The binder, a nanobody, covered a patch of an actinomycete serine/threonine protein phosphatase where an acidic loop runs into strands bearing hydrophobic side chains. All structures and binding outcomes here were computed; none was measured in an experiment.

Target: MSAPPPEGLPDPEDVFDHLRREDGEHVGYIEMSADGRFIPYDRLWVRRSEAMELDEAEAVLDAIGLRLLAEDWLLEEDDLQTGEASWTRVRIREIHRDRVIVARAMEDLSATNIAKSVDLIGAIELPLPTTRLRSAS

Starting nanobody: DVQLQASGGGSVQAGGSLRLSCVASQNNLANNIMGWYRQVPGSQRERVALIGKKKSWLAGSVEGRFTISRDNAKNSIYLQMNNLKPEDSAVYYCRALGGRSYWGQGTQVTVSS

The two are predicted to dock like this:
């Protein structure tokens, strides 16, 4: 018998990228299980459903699309004064297979929309999968 | 994007064997899950076998009789079909999953009783 699978991630040898049919964008990953069913993962490697038929898994990922890039997220950071977790609003700037780059979300500044924001230079790289990001909604 | 060419079909008596081959026109199959499907006229295509790098899957109706294998150096997959039954008669197609792929032309398998 083979060893148990790695924590939280499928064996990369049984996974393929799913490209959305409309525009060819890489919207997630699909794992083939031993029983011929398929498990969809989004670009953050979050499992999005139980094992299902291939067309269904593709549809799940197509519906999610790249909304991850348009959403606000909460990044877990340590509060050094209290030792409790604090959550900072961030936006995803880049997603790679093994990491994600986030930056502090900048509220729309009505008086300075054309000015570059200094607060966005503090990008943070997180390995994937991560437990430090959660949806802000 | 990937053209797939299936071959190896033919006519055989029940209990016989055939081996199907599928070769891709491009050399990027090593990272794809590949598969065989079949279709009887008037029906939808059904999944027969899939193969990734380490895992394979066979439909219950062919388990124990068919074997799927892969040769990445030749950009090819194979379906060994043993102990064939008349209900295995169909057009067989191969497909690469994960990228854009075409169904290509299939290869006819006919099993007489």
């Amino acid at each position: 018998m083979s060893a148990p699978p790695p924590e939280g991630l499928p064996d990369p040898e049984d996974v393929f990228d799913h490209l959305r049919r409309e525009d060819g964008e890489h919207v997630g990953y699909i794992e083939m299980s031993a029983d011929g069913r398929f498990i969809p993962y989004d670009r953050l490697w979050v499992r999005r459903s139980e094992a299902m038929e291939l067309d269904e898994a593709e549809a799940v990922l197509d519906a999610i699309g790249l909304r991850l890039l348009a959403e606000d997220w909460l990044l877990e950071e340590d509060d050094l004064q209290t030792g409790e977790a604090s959550w900072t609003r961030v936006r995803i700037r880049e997603i790679h297979r093994d990491r994600v780059i986030v930056a502090r979300a900048m509220e729309d500044l009505s008086a300075t929309n054309i000015a570059k924001s200094v607060d966005l230079i503090g990008a943070i790289e997180l390995p994937l999968p991560t437990t430090r990001l959660r949806s802000a909604s | 994007d990937v053209q797939l060419q299936a071959s190896g079909g033919g006519s055989v008596q029940a209990g016989g064997s055939l081996r199907l081959s599928c070769v891709a026109s491009q050399n990027n199959l090593a990272n794809n899950i590949m598969g065989w499907y079949r279709q009887v006229p008037g029906s939808q295509r059904e999944r027969v076998a899939l193969i990734g790098k380490k895992k394979s899957w066979l439909a219950g109706s062919v388990e124990g009789r068919f074997t799927i294998s892969r040769d990445n150096a030749k950009n090819s997959i194979y379906l060994q079909m043993n102990n064939l039954k008349p209900e295995d008669s169909a057009v067989y197609y191969c497909r690469a999953l994960g990228g854009r792929s075409y169904w290509g032309q299939g290869t006819q398998v006919t099993v007489s009783s």

Numbering is sequential along each chain and follows no antibody scheme. At the start, the binder's CDR2 set K53, K54 and K55 against target D11, E13 and D14, and W57 against target D35 and G36. Binder I33, L50 and L97 together covered target F16, M32 and F38, while framework R47 formed a salt bridge with target E53.

## Variant 1: G98P

G98P put proline in CDR3, where glycine had grazed target F16 and D17. Predicted binding was weaker than for the starting design. No reliable pose emerged, so contacts cannot explain the loss, though proline may have restricted the loop's shape.

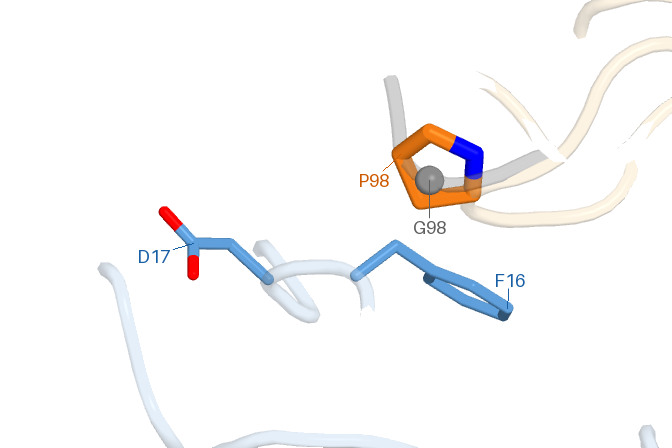
G98P beside target F16 and D17, with the old side chain gray, the new one orange and target residues blue. Here and below, any dashes link polar atoms that lie close in one sampled model; the discussion ignores those that don't recur across predictions.

## Variant 2: K55L

K55L replaced a CDR2 lysine that lay against target D14 and formed salt bridges with D14 and E31. The modelled grip tightened, and the change was carried forward. Leucine kept the backbone hydrogen bond to target D14 and added packing against M32, S33 and A34. Binder K53 and K54 gained backbone bonds to target D14, and G99 to target D17. A snug nonpolar fit was apparently worth more than the salt bridges.

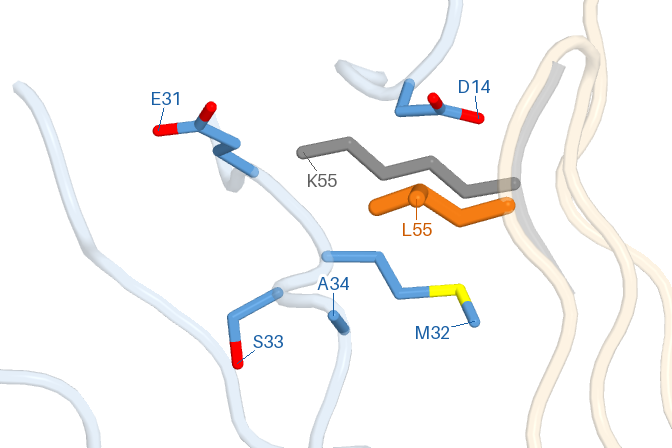
K55L among target D14, E31, M32, S33 and A34.

## Variant 3: L55M

L55M exchanged that leucine, seated on target D14 and M32 through A34, for methionine. The prediction was a poorer binder. The pose shifted, methionine lay on target M32 and G36, and binder R47 switched from target E53 to E58. Hydrophobicity alone seemed insufficient; leucine's shape probably mattered.

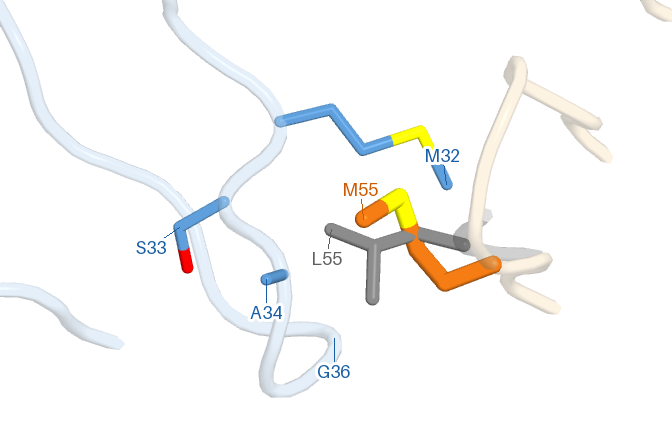
L55M near target M32, S33, A34 and G36, with the old binder superposed on the new pose.

## Variant 4: K54L/L55Y/G98A

K54L/L55Y/G98A replaced the lysine paired with target D11, the leucine beside target D14 and M32, and the glycine near target F16. Computed binding fell below that of the best design so far. The D11 salt bridge disappeared, and tyrosine touched only target S33 and A34. Either loss could have contributed.

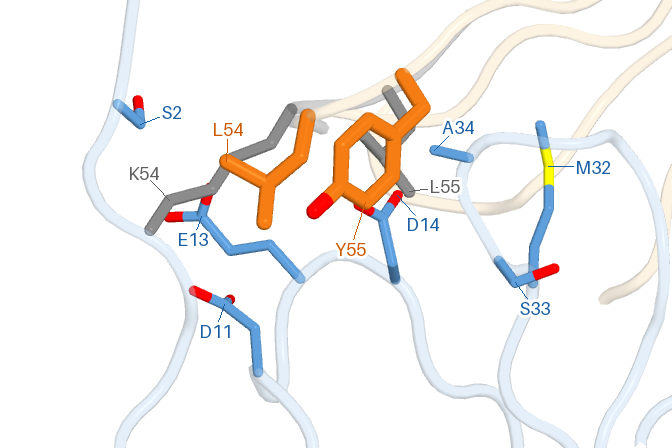
K54L and L55Y with target D11, D14, M32, S33 and A34.

## Variant 5: N32A/L55R/S56T

N32A/L55R/S56T changed the packed leucine, a serine brushing target M32 and A34, and a CDR1 asparagine with no stable contact. The predicted grip loosened. Arginine formed a salt bridge with target D14 and hydrogen bonds to the target backbone at M32 and S33, but the pose moved and binder R47 lost target G36 and E53. The new bonds may have come at the expense of the wider fit.

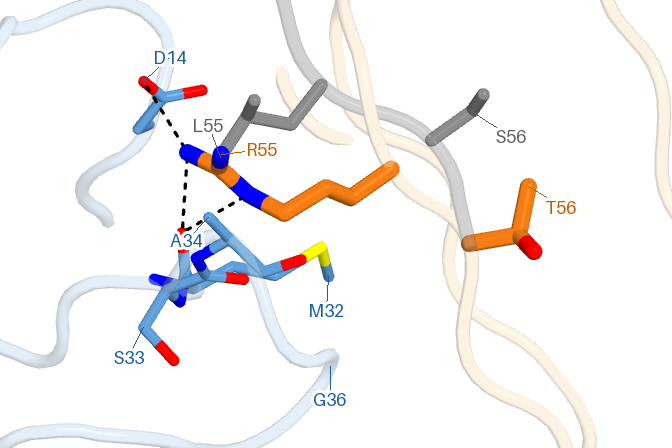
L55R and S56T facing target D14, M32, S33, A34 and G36.

## Variant 6: L55Y/S56L/G98L

L55Y/S56L/G98L enlarged the same leucine and two residues that skimmed target M32 and F16, respectively. This was probably a worse binder, by prediction. Tyrosine packed only against target A34, neither new leucine found a steady partner, and binder G99 lost its bond to target D17. The added bulk seemed poorly accommodated.

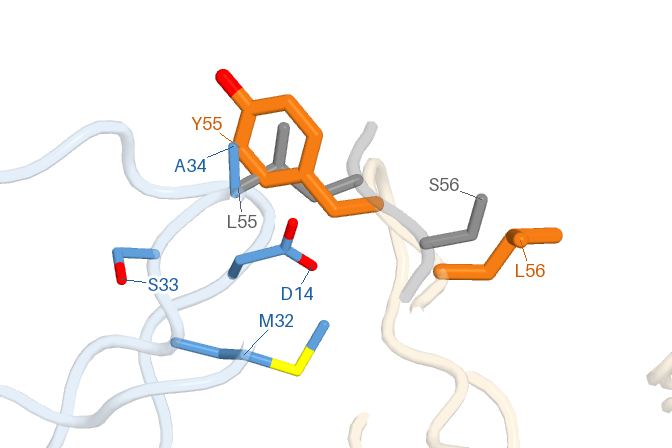
L55Y and S56L beside target D14, M32, S33 and A34.

## Variant 7: L97V

L97V shortened a CDR3 side chain resting on target F16, F38 and L54. Predicted binding was about level with the best design so far, and leucine stayed. Valine no longer reached target F38, while binder R95 gained a salt bridge with target D55. Gains and losses may have cancelled.

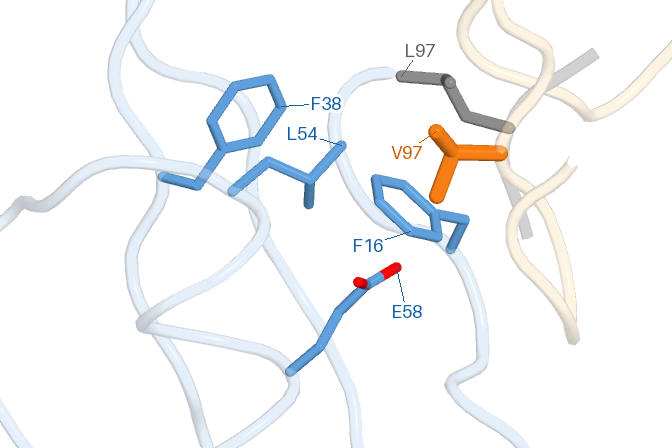
L97V with target F16, F38, L54 and E58.

## Variant 8: K54R

K54R replaced the lysine that lay on target D11 and E13 and bonded to D14 through its backbone. The modelled hold slackened. Arginine formed salt bridges with target D11 and D14, but binder positions 53 and 54 lost their backbone bonds to D14, and W57 its bond to target D35. The larger charged group perhaps unsettled CDR2.

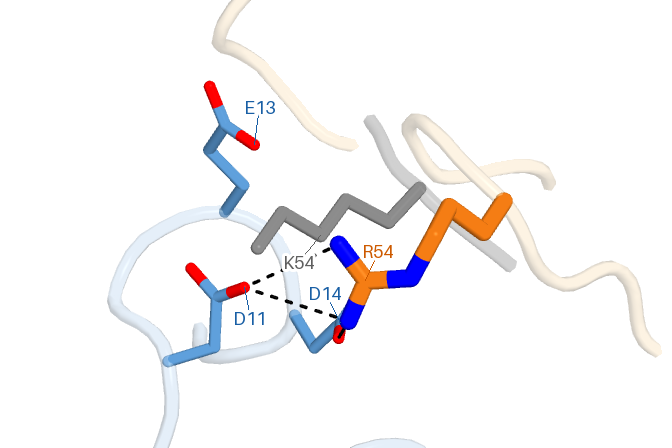
K54R against target D11, E13 and D14.

## Variant 9: L50F/L55M/G99R

L50F/L55M/G99R changed two leucines touching target M32 and the glycine bonded to the backbone of target D17. A weaker binder was predicted. Phenylalanine kept the same partners, methionine lost target A34 and the bond to D14, and arginine traded the backbone bond for a D17 salt bridge. L55M, unfavorable alone, plausibly contributed.

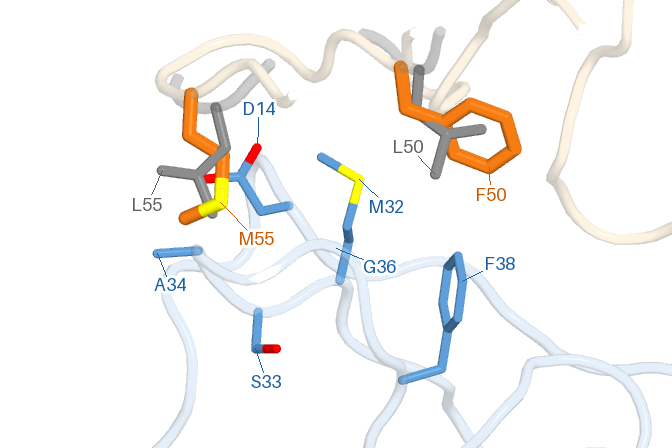
L50F and L55M near target D14, M32, A34 and F38.

## Variant 10: L55V/L97V/G98N

L55V/L97V/G98N trimmed the leucines on target M32 and F38 and added a side chain near target D17. Computed binding dropped far below that of the best design so far. The binder could not be placed with confidence, leaving no contacts to interpret. L97V had been tolerated alone, which suggests the other changes or their combination were responsible.

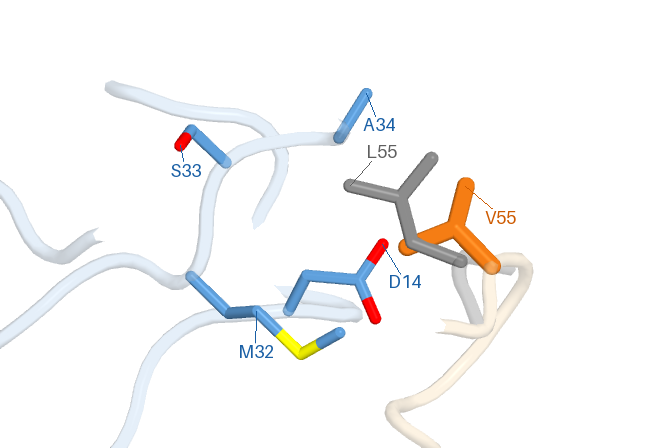
L55V superposed on the earlier pose, beside target D14, M32, S33 and A34.

## Variant 11: L55Y/G99V

L55Y/G99V replaced two residues whose backbones bonded to target D14 and D17, respectively. The predicted grip weakened. Tyrosine kept leucine's contacts, but the pose shifted, valine made no lasting contact, and binder R47 and W57 lost hydrogen bonds. A β-branched residue may have suited this CDR3 position poorly, although it was not tested alone.

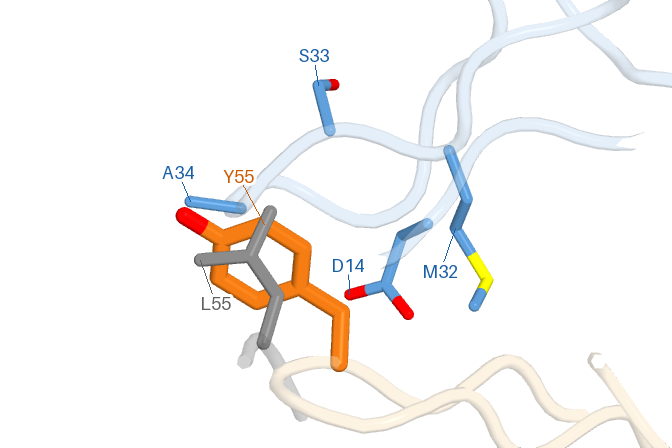
L55Y against target D14, M32, S33 and A34.

## Variant 12: G52P/L55E

G52P/L55E altered a CDR2 glycine grazing target D14 and M32, and the leucine packed against both. The model indicated a worse binder. Proline rested on target M32, but glutamate found no stable partner, and backbone bonds to target D14 and D17 vanished. The acidic loop may have repelled the new carboxylate.

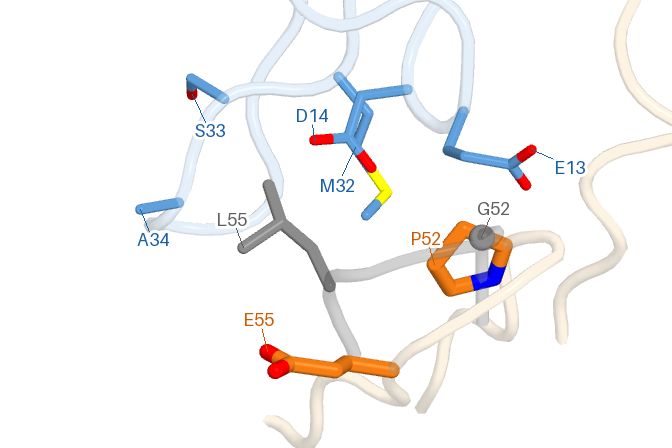
G52P and L55E near target E13, D14, M32, S33 and A34.

## Variant 13: K54R/L55R/S56T

K54R/L55R/S56T rewrote the CDR2 stretch that reached from target D11 across to A34. Expected binding was lower than for the best design so far. The arginines paired with target E13 and D14, yet backbone bonds to target D14 and D17 were lost. Charge pairing again seemed a poor substitute for close backbone contact.

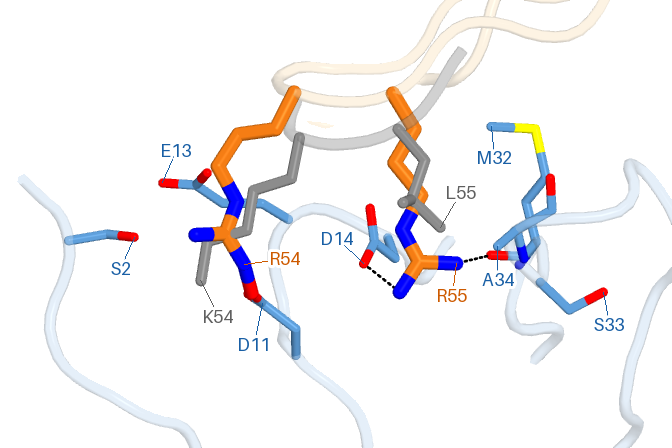
K54R and L55R with target D11, E13, D14, M32 and A34.

## Variant 14: L55W/G98Q

L55W/G98Q enlarged the leucine between target D14 and A34 and the glycine skimming target F16 and D17. The computed grip loosened sharply. No dependable pose was found, so crowding at either site is only a guess.

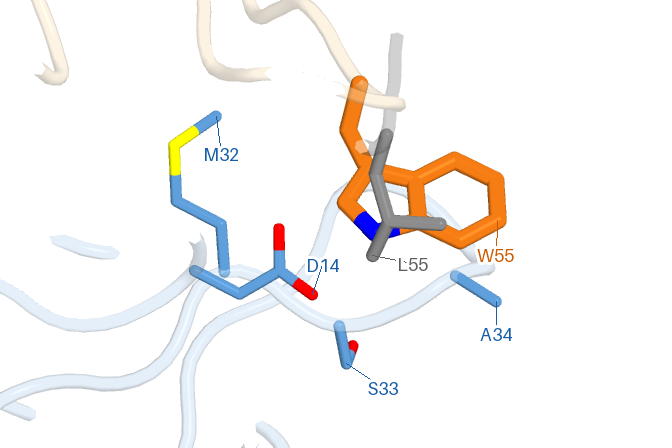
L55W beside target D14, M32, S33 and A34.

## Variant 15: G52S/K53Q

G52S/K53Q changed the glycine near target D14 and M32 and a lysine that lay on target E13 and bonded to D14. This was predicted to be a better binder, and both changes joined K55L. Serine packed against target D14 and hydrogen-bonded to it, while glutamine's backbone bonded to that of target E13; binder K54 lost its bond to D14. Neutral polar residues appeared to suit the acidic loop, though neither change can be credited separately.

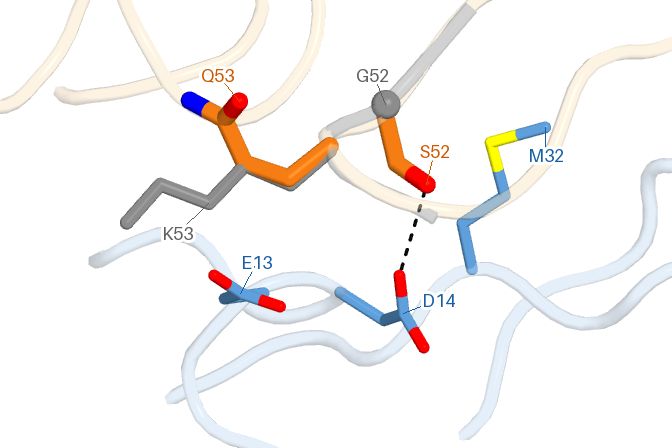
G52S and K53Q facing target E13, D14 and M32.

## Variant 16: L29F/I51V/G99A

L29F/I51V/G99A changed two residues in slight contact with target D17 and M32, and the glycine now bonded to the backbones of target D17 and L19. Predicted binding was about unchanged, and the changes were not kept. Alanine retained the D17 bond and packed against L19, suggesting there was room for a methyl group.

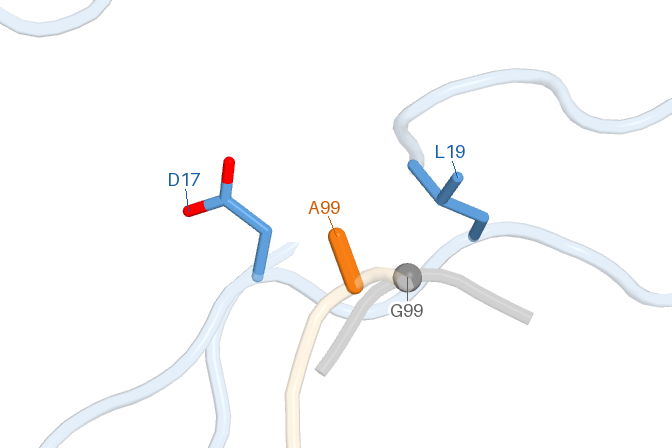
G99A alongside target D17 and L19.

## Variant 17: N31R/I33V/R95K

N31R/I33V/R95K replaced a CDR1 asparagine without a steady partner, an isoleucine on target D14, V15, F16 and M32, and a CDR3 arginine grazing target L54 and E58. The modelled grip tightened, and all three were carried forward. Valine kept target F16 and M32, while binder R31 and K95 made no stable contact. Binder N32 settled against target E13, and R47 lost its bonds to target G36 and E53. These contacts do not clearly explain the gain.

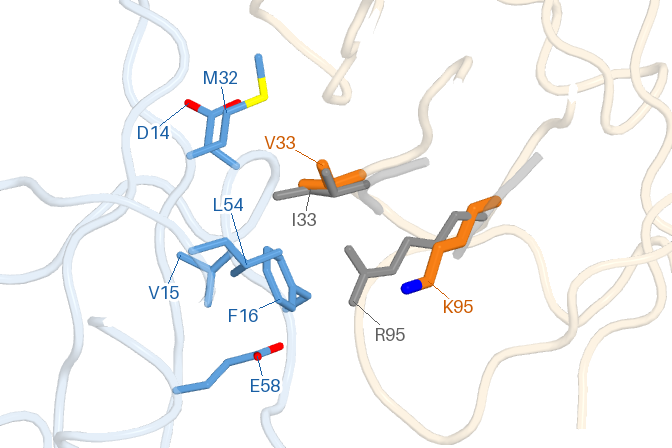
I33V and R95K with target D14, V15, F16, M32, L54 and E58.

## Variant 18: N32A/K54R

N32A/K54R replaced an asparagine now bonded to the backbone of target P12 and V15, and the lysine paired with target D11 and E13. The prediction was roughly neutral, and neither change was adopted. Alanine lost the asparagine's contacts, while arginine paired with target D11 and D14. Since K54R alone had been unfavorable earlier, its effect probably depended on its neighbors.

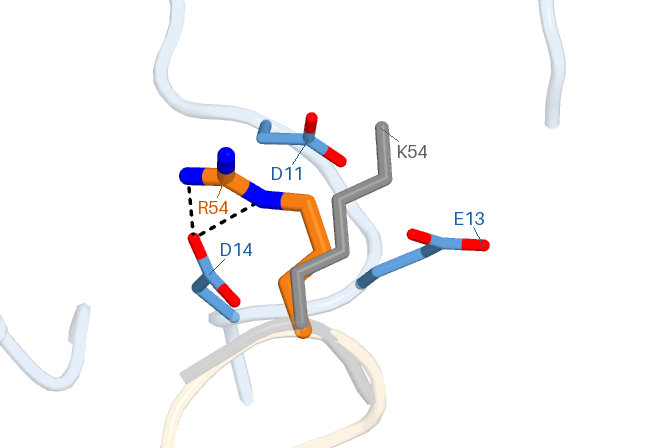
K54R beside target D11, E13 and D14.

## What the target wants

The best design overall was variant 17, carrying N31R/I33V/G52S/K53Q/K55L/R95K. It was predicted to bind far better than the start, with moderate confidence in the interface.

Final nanobody: DVQLQASGGGSVQAGGSLRLSCVASQNNLARNVMGWYRQVPGSQRERVALISQKLSWLAGSVEGRFTISRDNAKNSIYLQMNNLKPEDSAVYYCKALGGRSYWGQGTQVTVSS

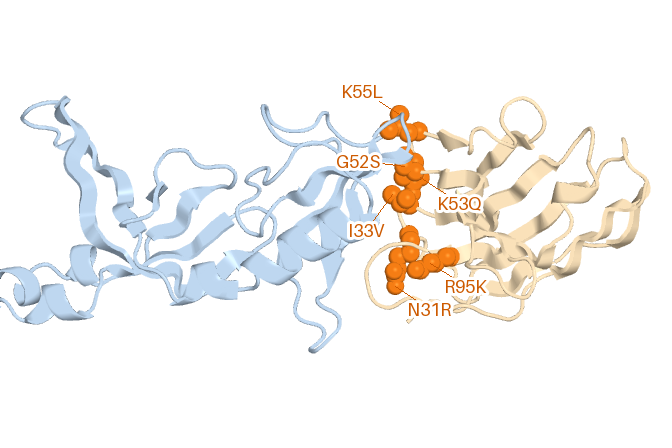
The final complex, with the target pale blue, the binder pale orange and side chains that differ from the start as orange spheres.

The predictions favor medium-sized aliphatic residues over target F16, M32 and F38, supplied by binder V33, L50 and L97, with W57 against target D35 and G36. At binder position 55 they favor leucine, which bridged target D14 and M32 through A34, and outperformed both lysine and methionine in single changes.

Along the acidic loop, they favor hydrogen bonding from binder N32, S52 and the backbone of Q53, with a positive charge at position 54, although N32 was replaceable in one combination. A small residue at binder position 99, glycine or alanine, preserved backbone pairing with target D17.

They argue against proline at binder position 98 and, less certainly because the changes came in groups, against other replacements there, larger residues at 99, and aromatic or acidic residues at 55. Despite the target's acidity, they do not favor adding salt bridges at the cost of packing and backbone hydrogen bonds.